Editing a nanobody against a phage tail assembly protein

The target is a phage tail assembly protein from Moraxellaceae: MSNQNQNTANPTHLVAEQLNTHTMIVLKFPIKNGLGETVSELKMRRAKVGDLRTVGQMKNEMEQELALFACLTGLVPEDLDLLDTADYKQIQDTFRKFSE

The starting nanobody, numbered sequentially like the target, is: EVQLVESGGGLVQAGGSLRLSCAASGFTFSNVYMGWYRQAPGKQRVVVASISWVDNTYYPDSVKGRFTISRDNAKNTVYLQMNSLKPEDTAVYYCAKENLLRPWEIHWGQGTQVTVSS

Modelled complex:
Amino acid sequence: MSNQNQNTANPTHLVAEQLNTHTMIVLKFPIKNGLGETVSELKMRRAKVGDLRTVGQMKNEMEQELALFACLTGLVPEDLDLLDTADYKQIQDTFRKFSE
Amino acid sequence: EVQLVESGGGLVQAGGSLRLSCAASGFTFSNVYMGWYRQAPGKQRVVVASISWVDNTYYPDSVKGRFTISRDNAKNTVYLQMNSLKPEDTAVYYCAKENLLRPWEIHWGQGTQVTVSS
Repeated sequence: MSNQNQNTANPTHLVAEQLNTHTMIVLKFPIKNGLGETVSELKMRRAKVGDLRTVGQMKNEMEQELALFACLTGLVPEDLDLLDTADYKQIQDTFRKFSE
Repeated sequence: EVQLVESGGGLVQAGGSLRLSCAASGFTFSNVYMGWYRQAPGKQRVVVASISWVDNTYYPDSVKGRFTISRDNAKNTVYLQMNSLKPEDTAVYYCAKENLLRPWEIHWGQGTQVTVSS
């Protein structure tokens, strides 16, 4: 179970696709979710076309963003409201990288 | 209707500073992303600063540390402070109303010329 494979022959683009199913975000200011659990990190998945179609039904751009980020991080929207803005920025920056 | 009116452009010597302003109307200013883009002759229009509705900012590496975007929700105004200007910063600068989820839905101002002489 070694993770130190010097694998110059592996197709890096295929490995990268597998590794990019989630991005880990470590919160600078942990929150307590609606279940009373302390959340100190988030797993954020990449957005799919269906996610954008679903949130696009809402008229308010701010609500669309909050709904999408809740879906991608597994938080409920009310728990997103508890995030420090520095941690919300981490989510915004991660999403921006998805479009690169 | 969305209206964005830029001001503050002009001619400045390299190493100098300028502050751009953009007065916005026709939408709920506090709920949206605002940005500054620039376009040099013959080049694509590219982002130089963006600010979210929670005041989080984004800068490309080419201007990071030199440019600062800010917003004043009471005045419906977004600003770009440009310091340590270089000749390559010469461009028309555009104020923009952005949408992070739908980047093709950008609304533009008319632009203001910034010229940096050596």

All structures and binding outcomes here are computed predictions, not measurements.

The first round makes the edit N99D in the binder's CDR3 loop, where the asparagine rests against the target's E61. The variant's predicted binding parallels that of the parent sequence, the best design so far, and the edit is dropped. The aspartate puts a negative charge beside E61, while the binder's L101 gains contact with the target's L52. The repulsion may be mild, or offset by that added packing.

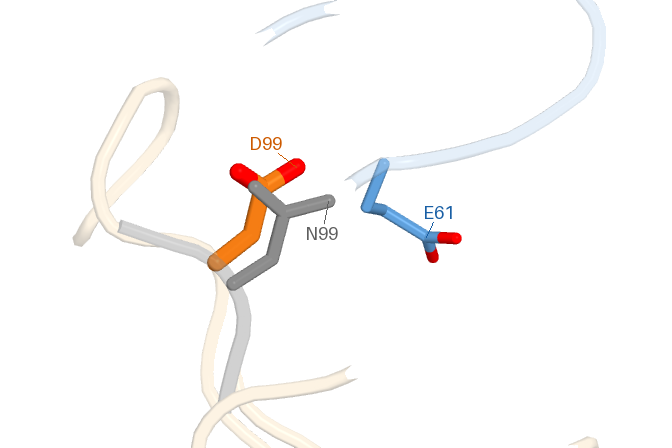
N99D beside the target's E61, with the old side chain in gray, the new one in orange and target residues in blue. These views use one predicted model apiece and draw its polar contacts as dashes; the description keeps to bonds found in a majority of the models.

Round two tries N31D in CDR1, at a residue that lies against the target's M62. Predicted affinity goes up, and N31D joins the parent sequence. The aspartate meets M62 just as the asparagine did. Elsewhere, the binder's L101 reaches the target's L52 and its N99 eases away from the target's E61. These contacts do not clearly explain the gain.

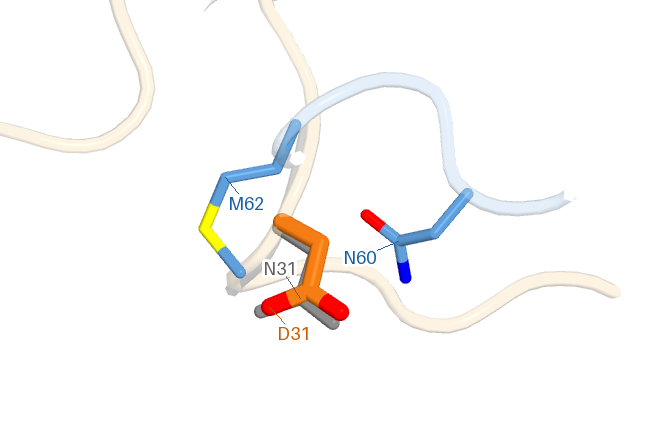
N31D with the target's N60 and M62.

Next is N56D in CDR2. This asparagine hydrogen bonds to the target's Q92 and the backbone of T85, and leans on K89. Against the target, the variant shows a loss in predicted affinity and is set aside. The aspartate keeps only the K89 contact. An amide can donate hydrogen bonds and a carboxylate cannot, which probably matters here.

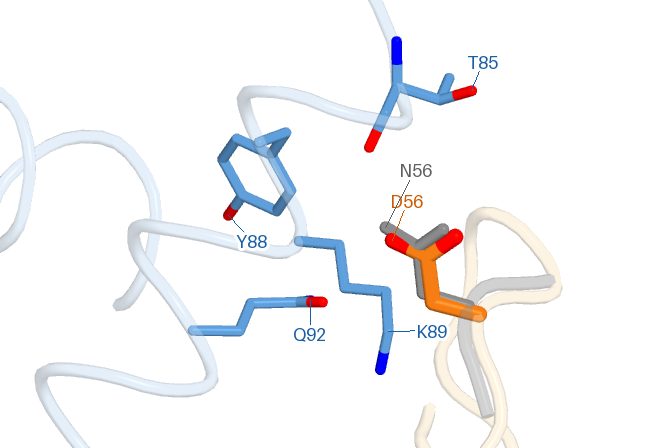
N56D among the target's T85, Y88, K89 and Q92.

Round four is D31V/R102S. The binder's D31 touches the target's M62, and R102, in CDR3, hydrogen bonds to the target's Q64. The change is neutral for modelled binding, so the parent sequence stands. Valine still meets M62, while serine finds no lasting partner. The binder also shifts: its N56 trades the target's T85 backbone for bonds to D93 and the K89 backbone, and CDR3 loses contact with the target's L52 and R96. Gains and losses may cancel.

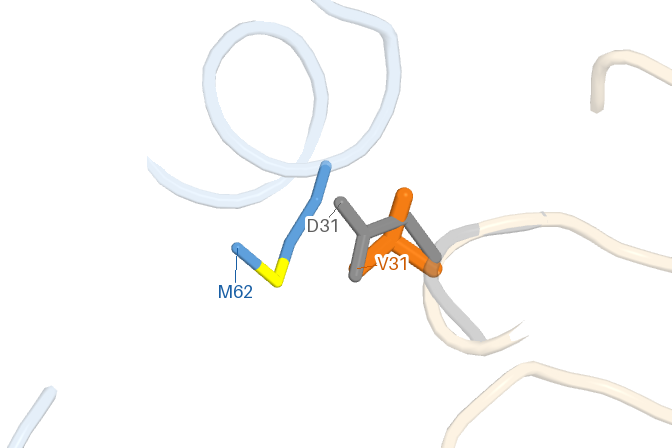
D31V at the target's M62, with the old binder laid onto the new pose.

Round five makes Y33A/L100F. In CDR1, Y33 lies against the target's E65 and hydrogen bonds to it and to Q92; in CDR3, L100 touches the target's F95 and R96. The pair is a predicted loss for binding and is not kept. Alanine makes no stable contact, phenylalanine settles against the target's F69, Q92 and F95, and the binder's L101 leaves the target's L52. Losing the tyrosine's bonds is a plausible cause, though the edits cannot be separated.

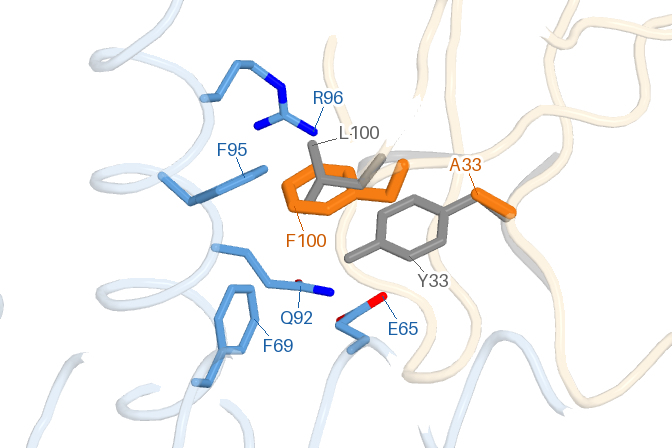
Y33A/L100F with the target's E65, F69, Q92, F95 and R96.

Y33H/K97Y follows, replacing the same tyrosine along with the CDR3 lysine that forms a salt bridge to the target's E61. Relative to the parent sequence, predicted binding deteriorates sharply, and both edits are dropped. The variant cannot be placed reliably on the target, so there are no new contacts to read. Histidine may be too short to span the target's E65 and Q92, and tyrosine lacks the lysine's charge. Either could contribute.

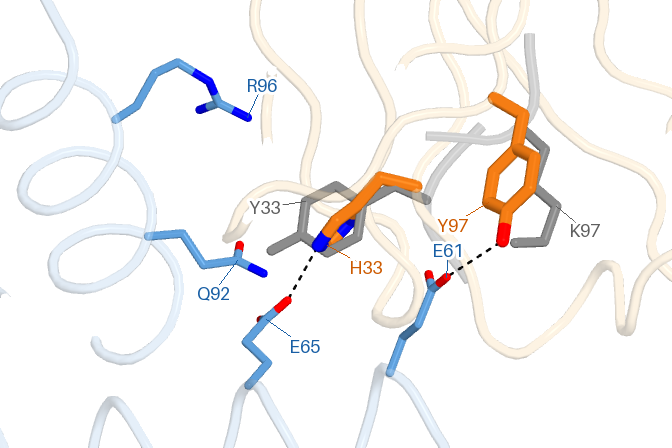
Y33H/K97Y with the target's E61, E65, Q92 and R96.

Round seven tests W53L/N56Q in CDR2. W53 nestles against the target's M62, L66 and Y88 and hydrogen bonds to E65, while N56 engages the target's T85, K89 and Q92. In predicted binding the variant falls far short of the parent sequence, which stays. No trustworthy arrangement of the complex emerges. Leucine gives up the broad indole ring and glutamine pushes the amide farther out, but this round cannot apportion the cost.

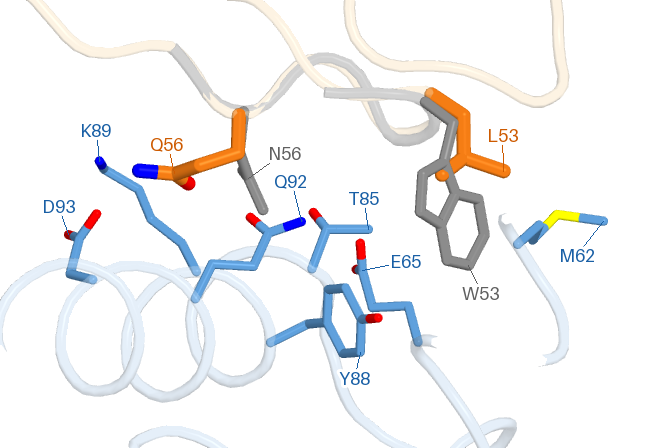
W53L/N56Q laid onto the earlier design's pose, near target residues including M62, E65, Y88 and Q92.

Round eight is W53F/L101F. It replaces that tryptophan again, plus the CDR3 leucine seated among the target's L52, Q64, E65, L68 and F95. Predicted affinity goes down steeply, and the pair is discarded. The binder's position is too uncertain to assign contacts. Phenylalanine lacks the tryptophan's hydrogen bond donor and might also crowd the leucine's site, so either edit could be responsible.

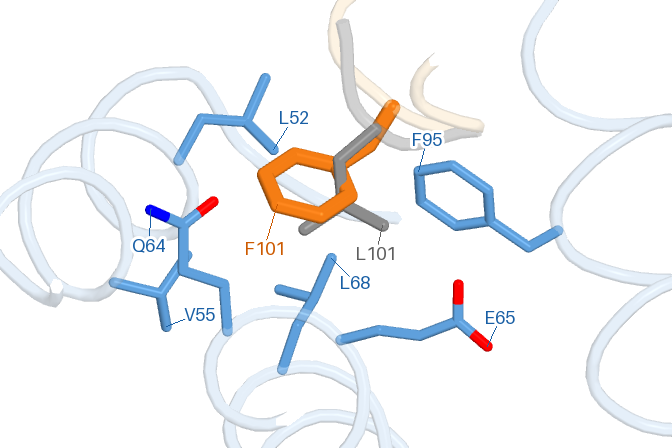
L101F among the target's L52, V55, Q64, E65, L68 and F95.

Round nine makes N99T, at a binder residue that now only grazes the target's E61. The variant registers a loss in computed affinity and is left behind. Threonine is just as marginal a partner for E61, and over in CDR1, D31 loses its contact with the target's M62. A branched side chain might alter the loop's shape, but the local contacts offer no explanation.

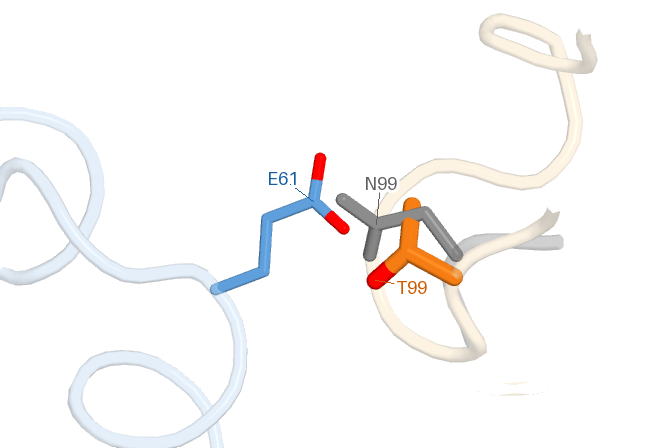
N99T beside the target's E61.

In round ten, Y33V alone replaces the binder's tyrosine between the target's E65 and Q92. The change hurts predicted binding badly and is not carried forward. The prediction settles on no dependable placement. Valine is short and has no hydroxyl, so the likely cause is the loss of both the tyrosine's hydrogen bonds and its packing against E65.

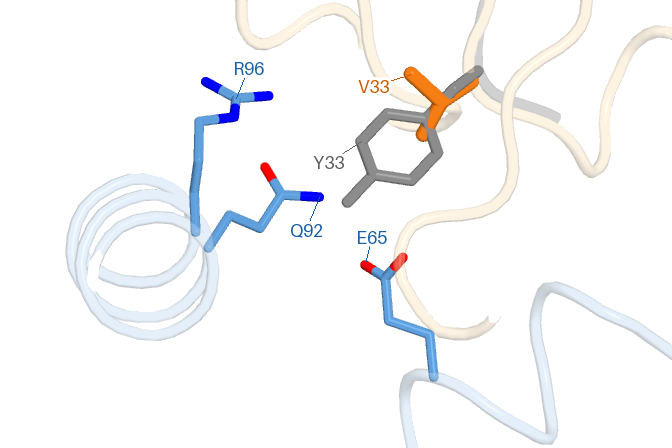
Y33V with the target's E65, Q92 and R96.

Then comes W53I, at the tryptophan that contacts the target's M62, E65, L66 and Y88. It is a large predicted loss for binding, and the parent sequence is unchanged. Here too the bound position is unresolved. Isoleucine is hydrophobic, which suggests that this alone is not enough: the site seems to favor a wide, flat ring with an NH to offer E65.

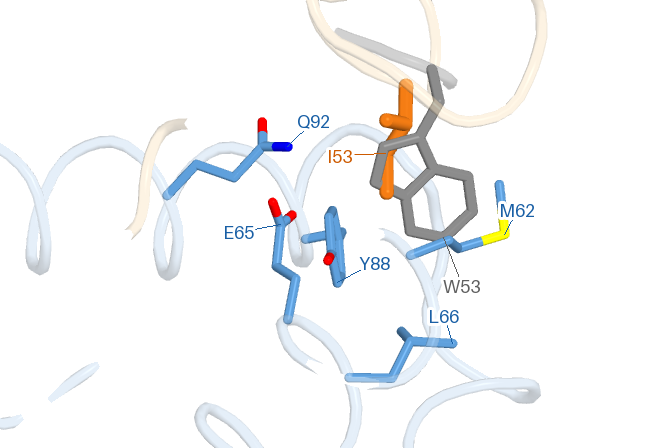
W53I with the target's M62, E65, L66, Y88 and Q92.

Round twelve tries K97N, at the lysine paired with the target's E61. Compared with the parent sequence, modelled binding deteriorates, so lysine stays. The asparagine has no consistent contact with the target. Shorter and uncharged, it cannot form the salt bridge, which probably accounts for the decline.

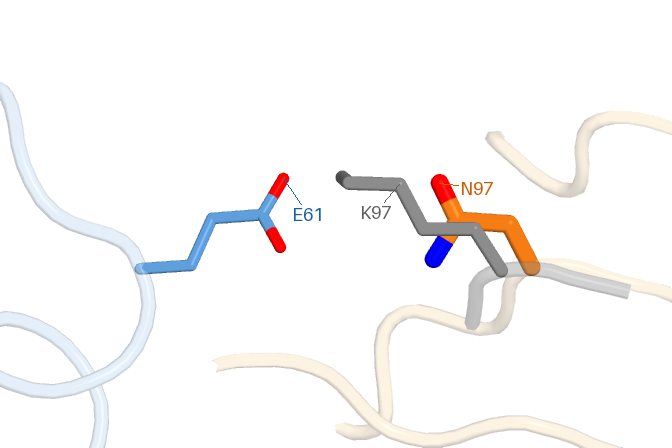
K97N beside the target's E61.

Round thirteen makes Y58N in CDR2, where the tyrosine lies against the target's R96. The variant's predicted binding outperforms that of the parent sequence, and Y58N is carried forward. The asparagine hydrogen bonds to R96. Arginine is rich in donors, and a compact amide that accepts a bond may suit it better than a bulky ring resting alongside.

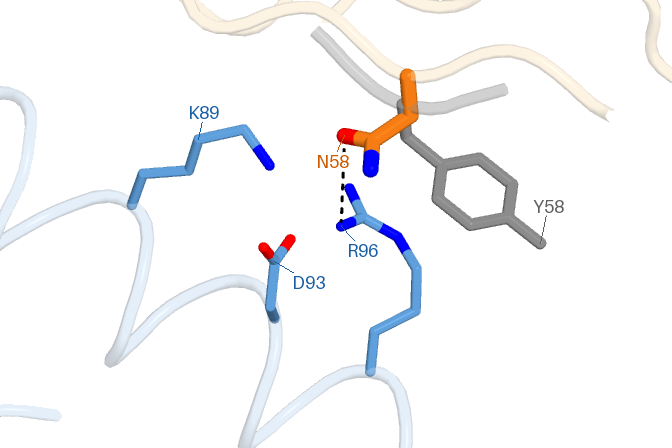
Y58N with the target's K89, D93 and R96.

Round fourteen is V54I/L100G. V54, in CDR2, touches the target's Y88, and L100 now lies against the target's Q92, F95 and R96. Predicted affinity goes up, and both edits enter the parent sequence. Isoleucine reaches the target's T85 and K89 as well as Y88, while glycine only brushes F95. The binder's S52 gains a hydrogen bond to the target's Q92, N56 swaps the target's T85 backbone for D93 and the K89 backbone, and L101 leaves the target's L52. Fuller packing along this helix may help, as may less bulk in CDR3, but neither edit can be credited alone.

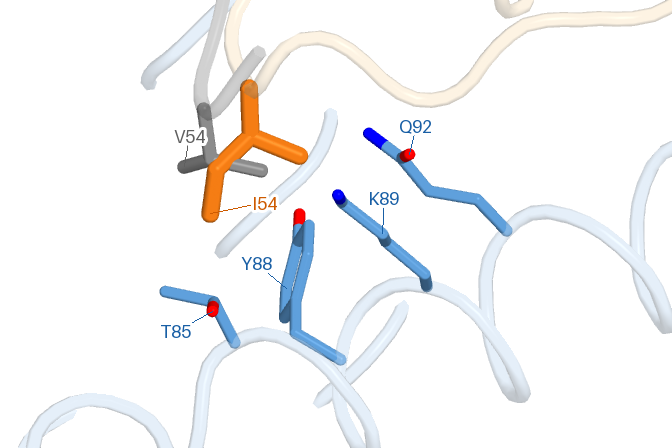
V54I with the target's T85, Y88, K89 and Q92.

Next, N99D/G100A changes neighbors in CDR3: the asparagine is back against the target's E61, and the glycine skims its F95. The variant shows a loss in predicted affinity and is dropped. Aspartate sits near the like charge of E61, and alanine makes only glancing contact with the target's E65 and F95. The binder's N58 moves from the target's R96 to D93, its E98 forms a salt bridge with R96, and its L101 trades the target's F95 for L52. N99D alone made no clear difference in an earlier parent, so the added methyl or the combination may be the cause.

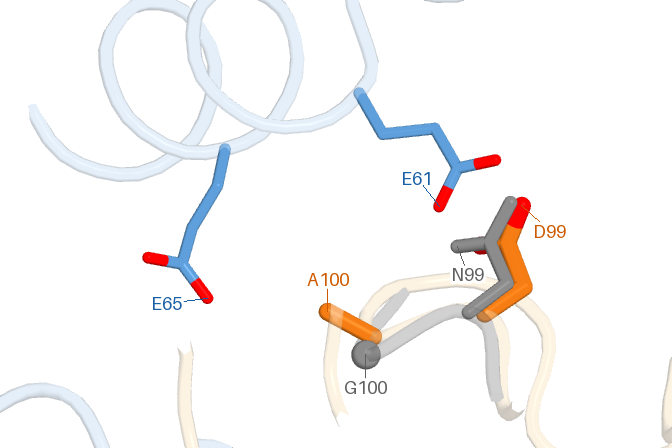
N99D/G100A with the target's E61 and E65.

Round sixteen tests Y33N, with the parent's tyrosine still bonded to the target's E65 and Q92. The change severely hurts predicted binding and is discarded. Asparagine scarcely reaches E65, and the binder's W53 loses its packing against that glutamate too. A polar group seems to be of little use here without the tyrosine's length and ring.

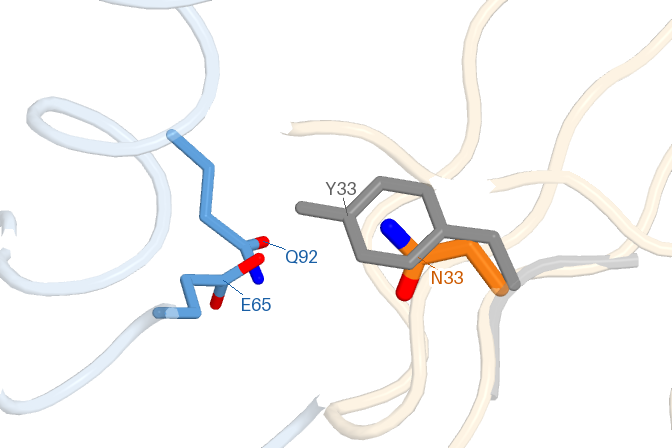
Y33N with the target's E65 and Q92.

Round seventeen makes W53L by itself, where the tryptophan rests on the target's M62, E65, L66 and Y88 and bonds to E65. W53L is a heavy loss for modelled binding, so tryptophan stays. No reliable complex is predicted. Like isoleucine, leucine probably cannot cover this surface, and it has no side-chain donor. This edit alone could have been enough to cause the drop seen with W53L/N56Q.

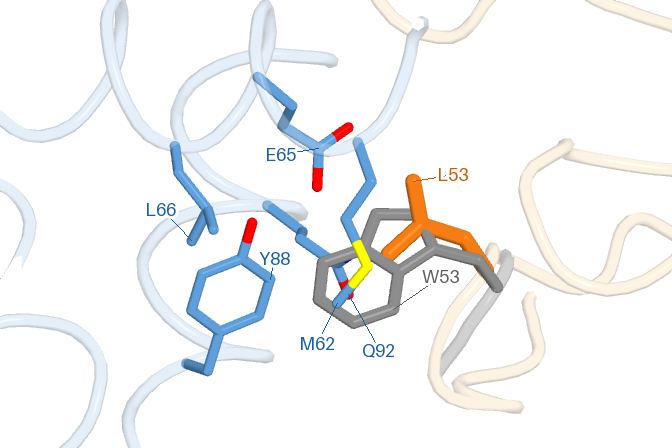
W53L with the target's M62, E65, L66, Y88 and Q92.

Round eighteen is Y33K/I54M. The tyrosine links the target's E65 and Q92, and the isoleucine sits against its T85, Y88 and K89. Relative to the parent sequence, predicted binding deteriorates greatly, and neither edit is kept. The binder's placement is uncertain, so nothing shows whether lysine pairs with E65. Earlier single edits make the missing tyrosine the likelier cause, though methionine may add to it.

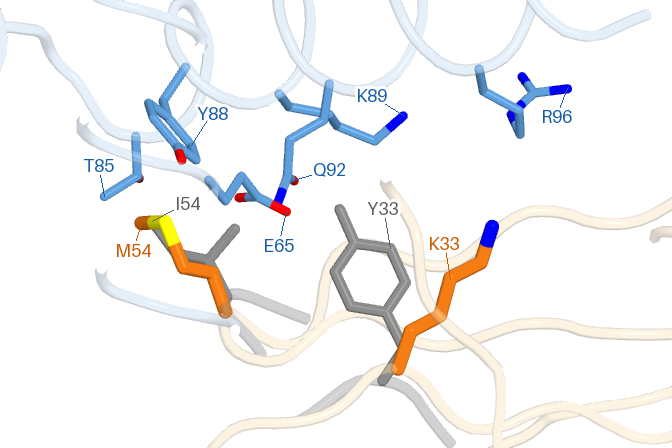
Y33K/I54M with the target's E65, T85, Y88, K89, Q92 and R96.

Round nineteen returns to N56D. The asparagine now lies against the target's K89 and hydrogen bonds to its backbone, to Q92 and to D93. The variant's predicted binding underperforms that of the parent sequence by a wide margin, and the edit is dropped. Aspartate gains a salt bridge to K89 but loses those hydrogen bonds and sits near the negative D93. The binder's N58 also loses its bond to the target's R96, and I54 moves from the target's T85 to Q92. The salt bridge apparently cannot make up for the lost bonds and the repulsion.

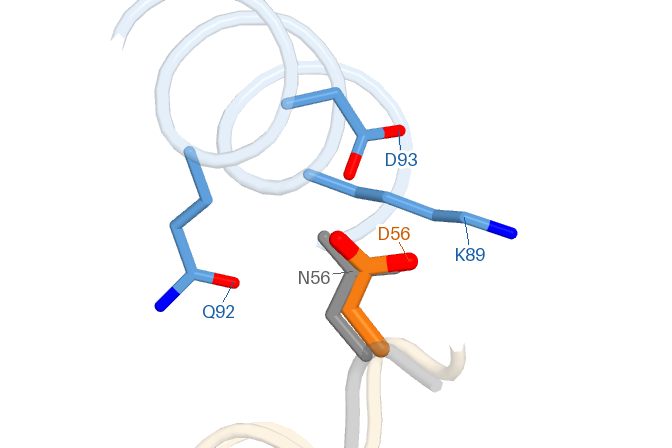
N56D with the target's K89, Q92 and D93.

The best design overall carries N31D/V54I/Y58N/L100G. Its interface is modelled with confidence, and it is predicted to bind far better than the start. Its sequence is: EVQLVESGGGLVQAGGSLRLSCAASGFTFSDVYMGWYRQAPGKQRVVVASISWIDNTNYPDSVKGRFTISRDNAKNTVYLQMNSLKPEDTAVYYCAKENGLRPWEIHWGQGTQVTVSS

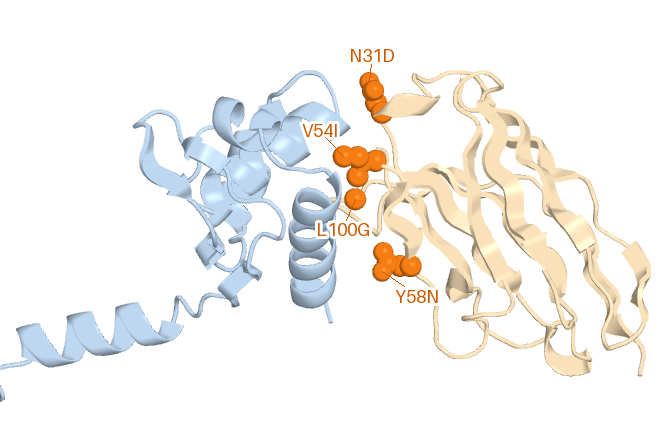
The final complex, with the target in pale blue, the binder in pale orange and side chains that differ from the start as orange spheres.

Against this largely helical site, the predictions most strongly favor keeping the binder's Y33 and W53. Both combine an aromatic ring with hydrogen bonding: tyrosine spans the target's E65 and Q92, and tryptophan covers its M62, L66 and Y88 while bonding to E65. Every variant that replaces either is predicted to bind worse, usually far worse.

Around them, the predictions favor a neutral amide at binder position 56 for the target's K89, Q92 and D93, an asparagine at 58 for its R96, and a positive charge at 97 for its E61. They also prefer isoleucine at 54 together with glycine at 100, and aspartate at 31 over asparagine, the latter for unclear reasons. The binder's L101 supplies packing against the target's L68 and F95, though it is never edited alone. The things to avoid are smaller side chains at binder positions 33 and 53, a negative charge at 56, threonine at 99 and the loss of the salt bridge at 97.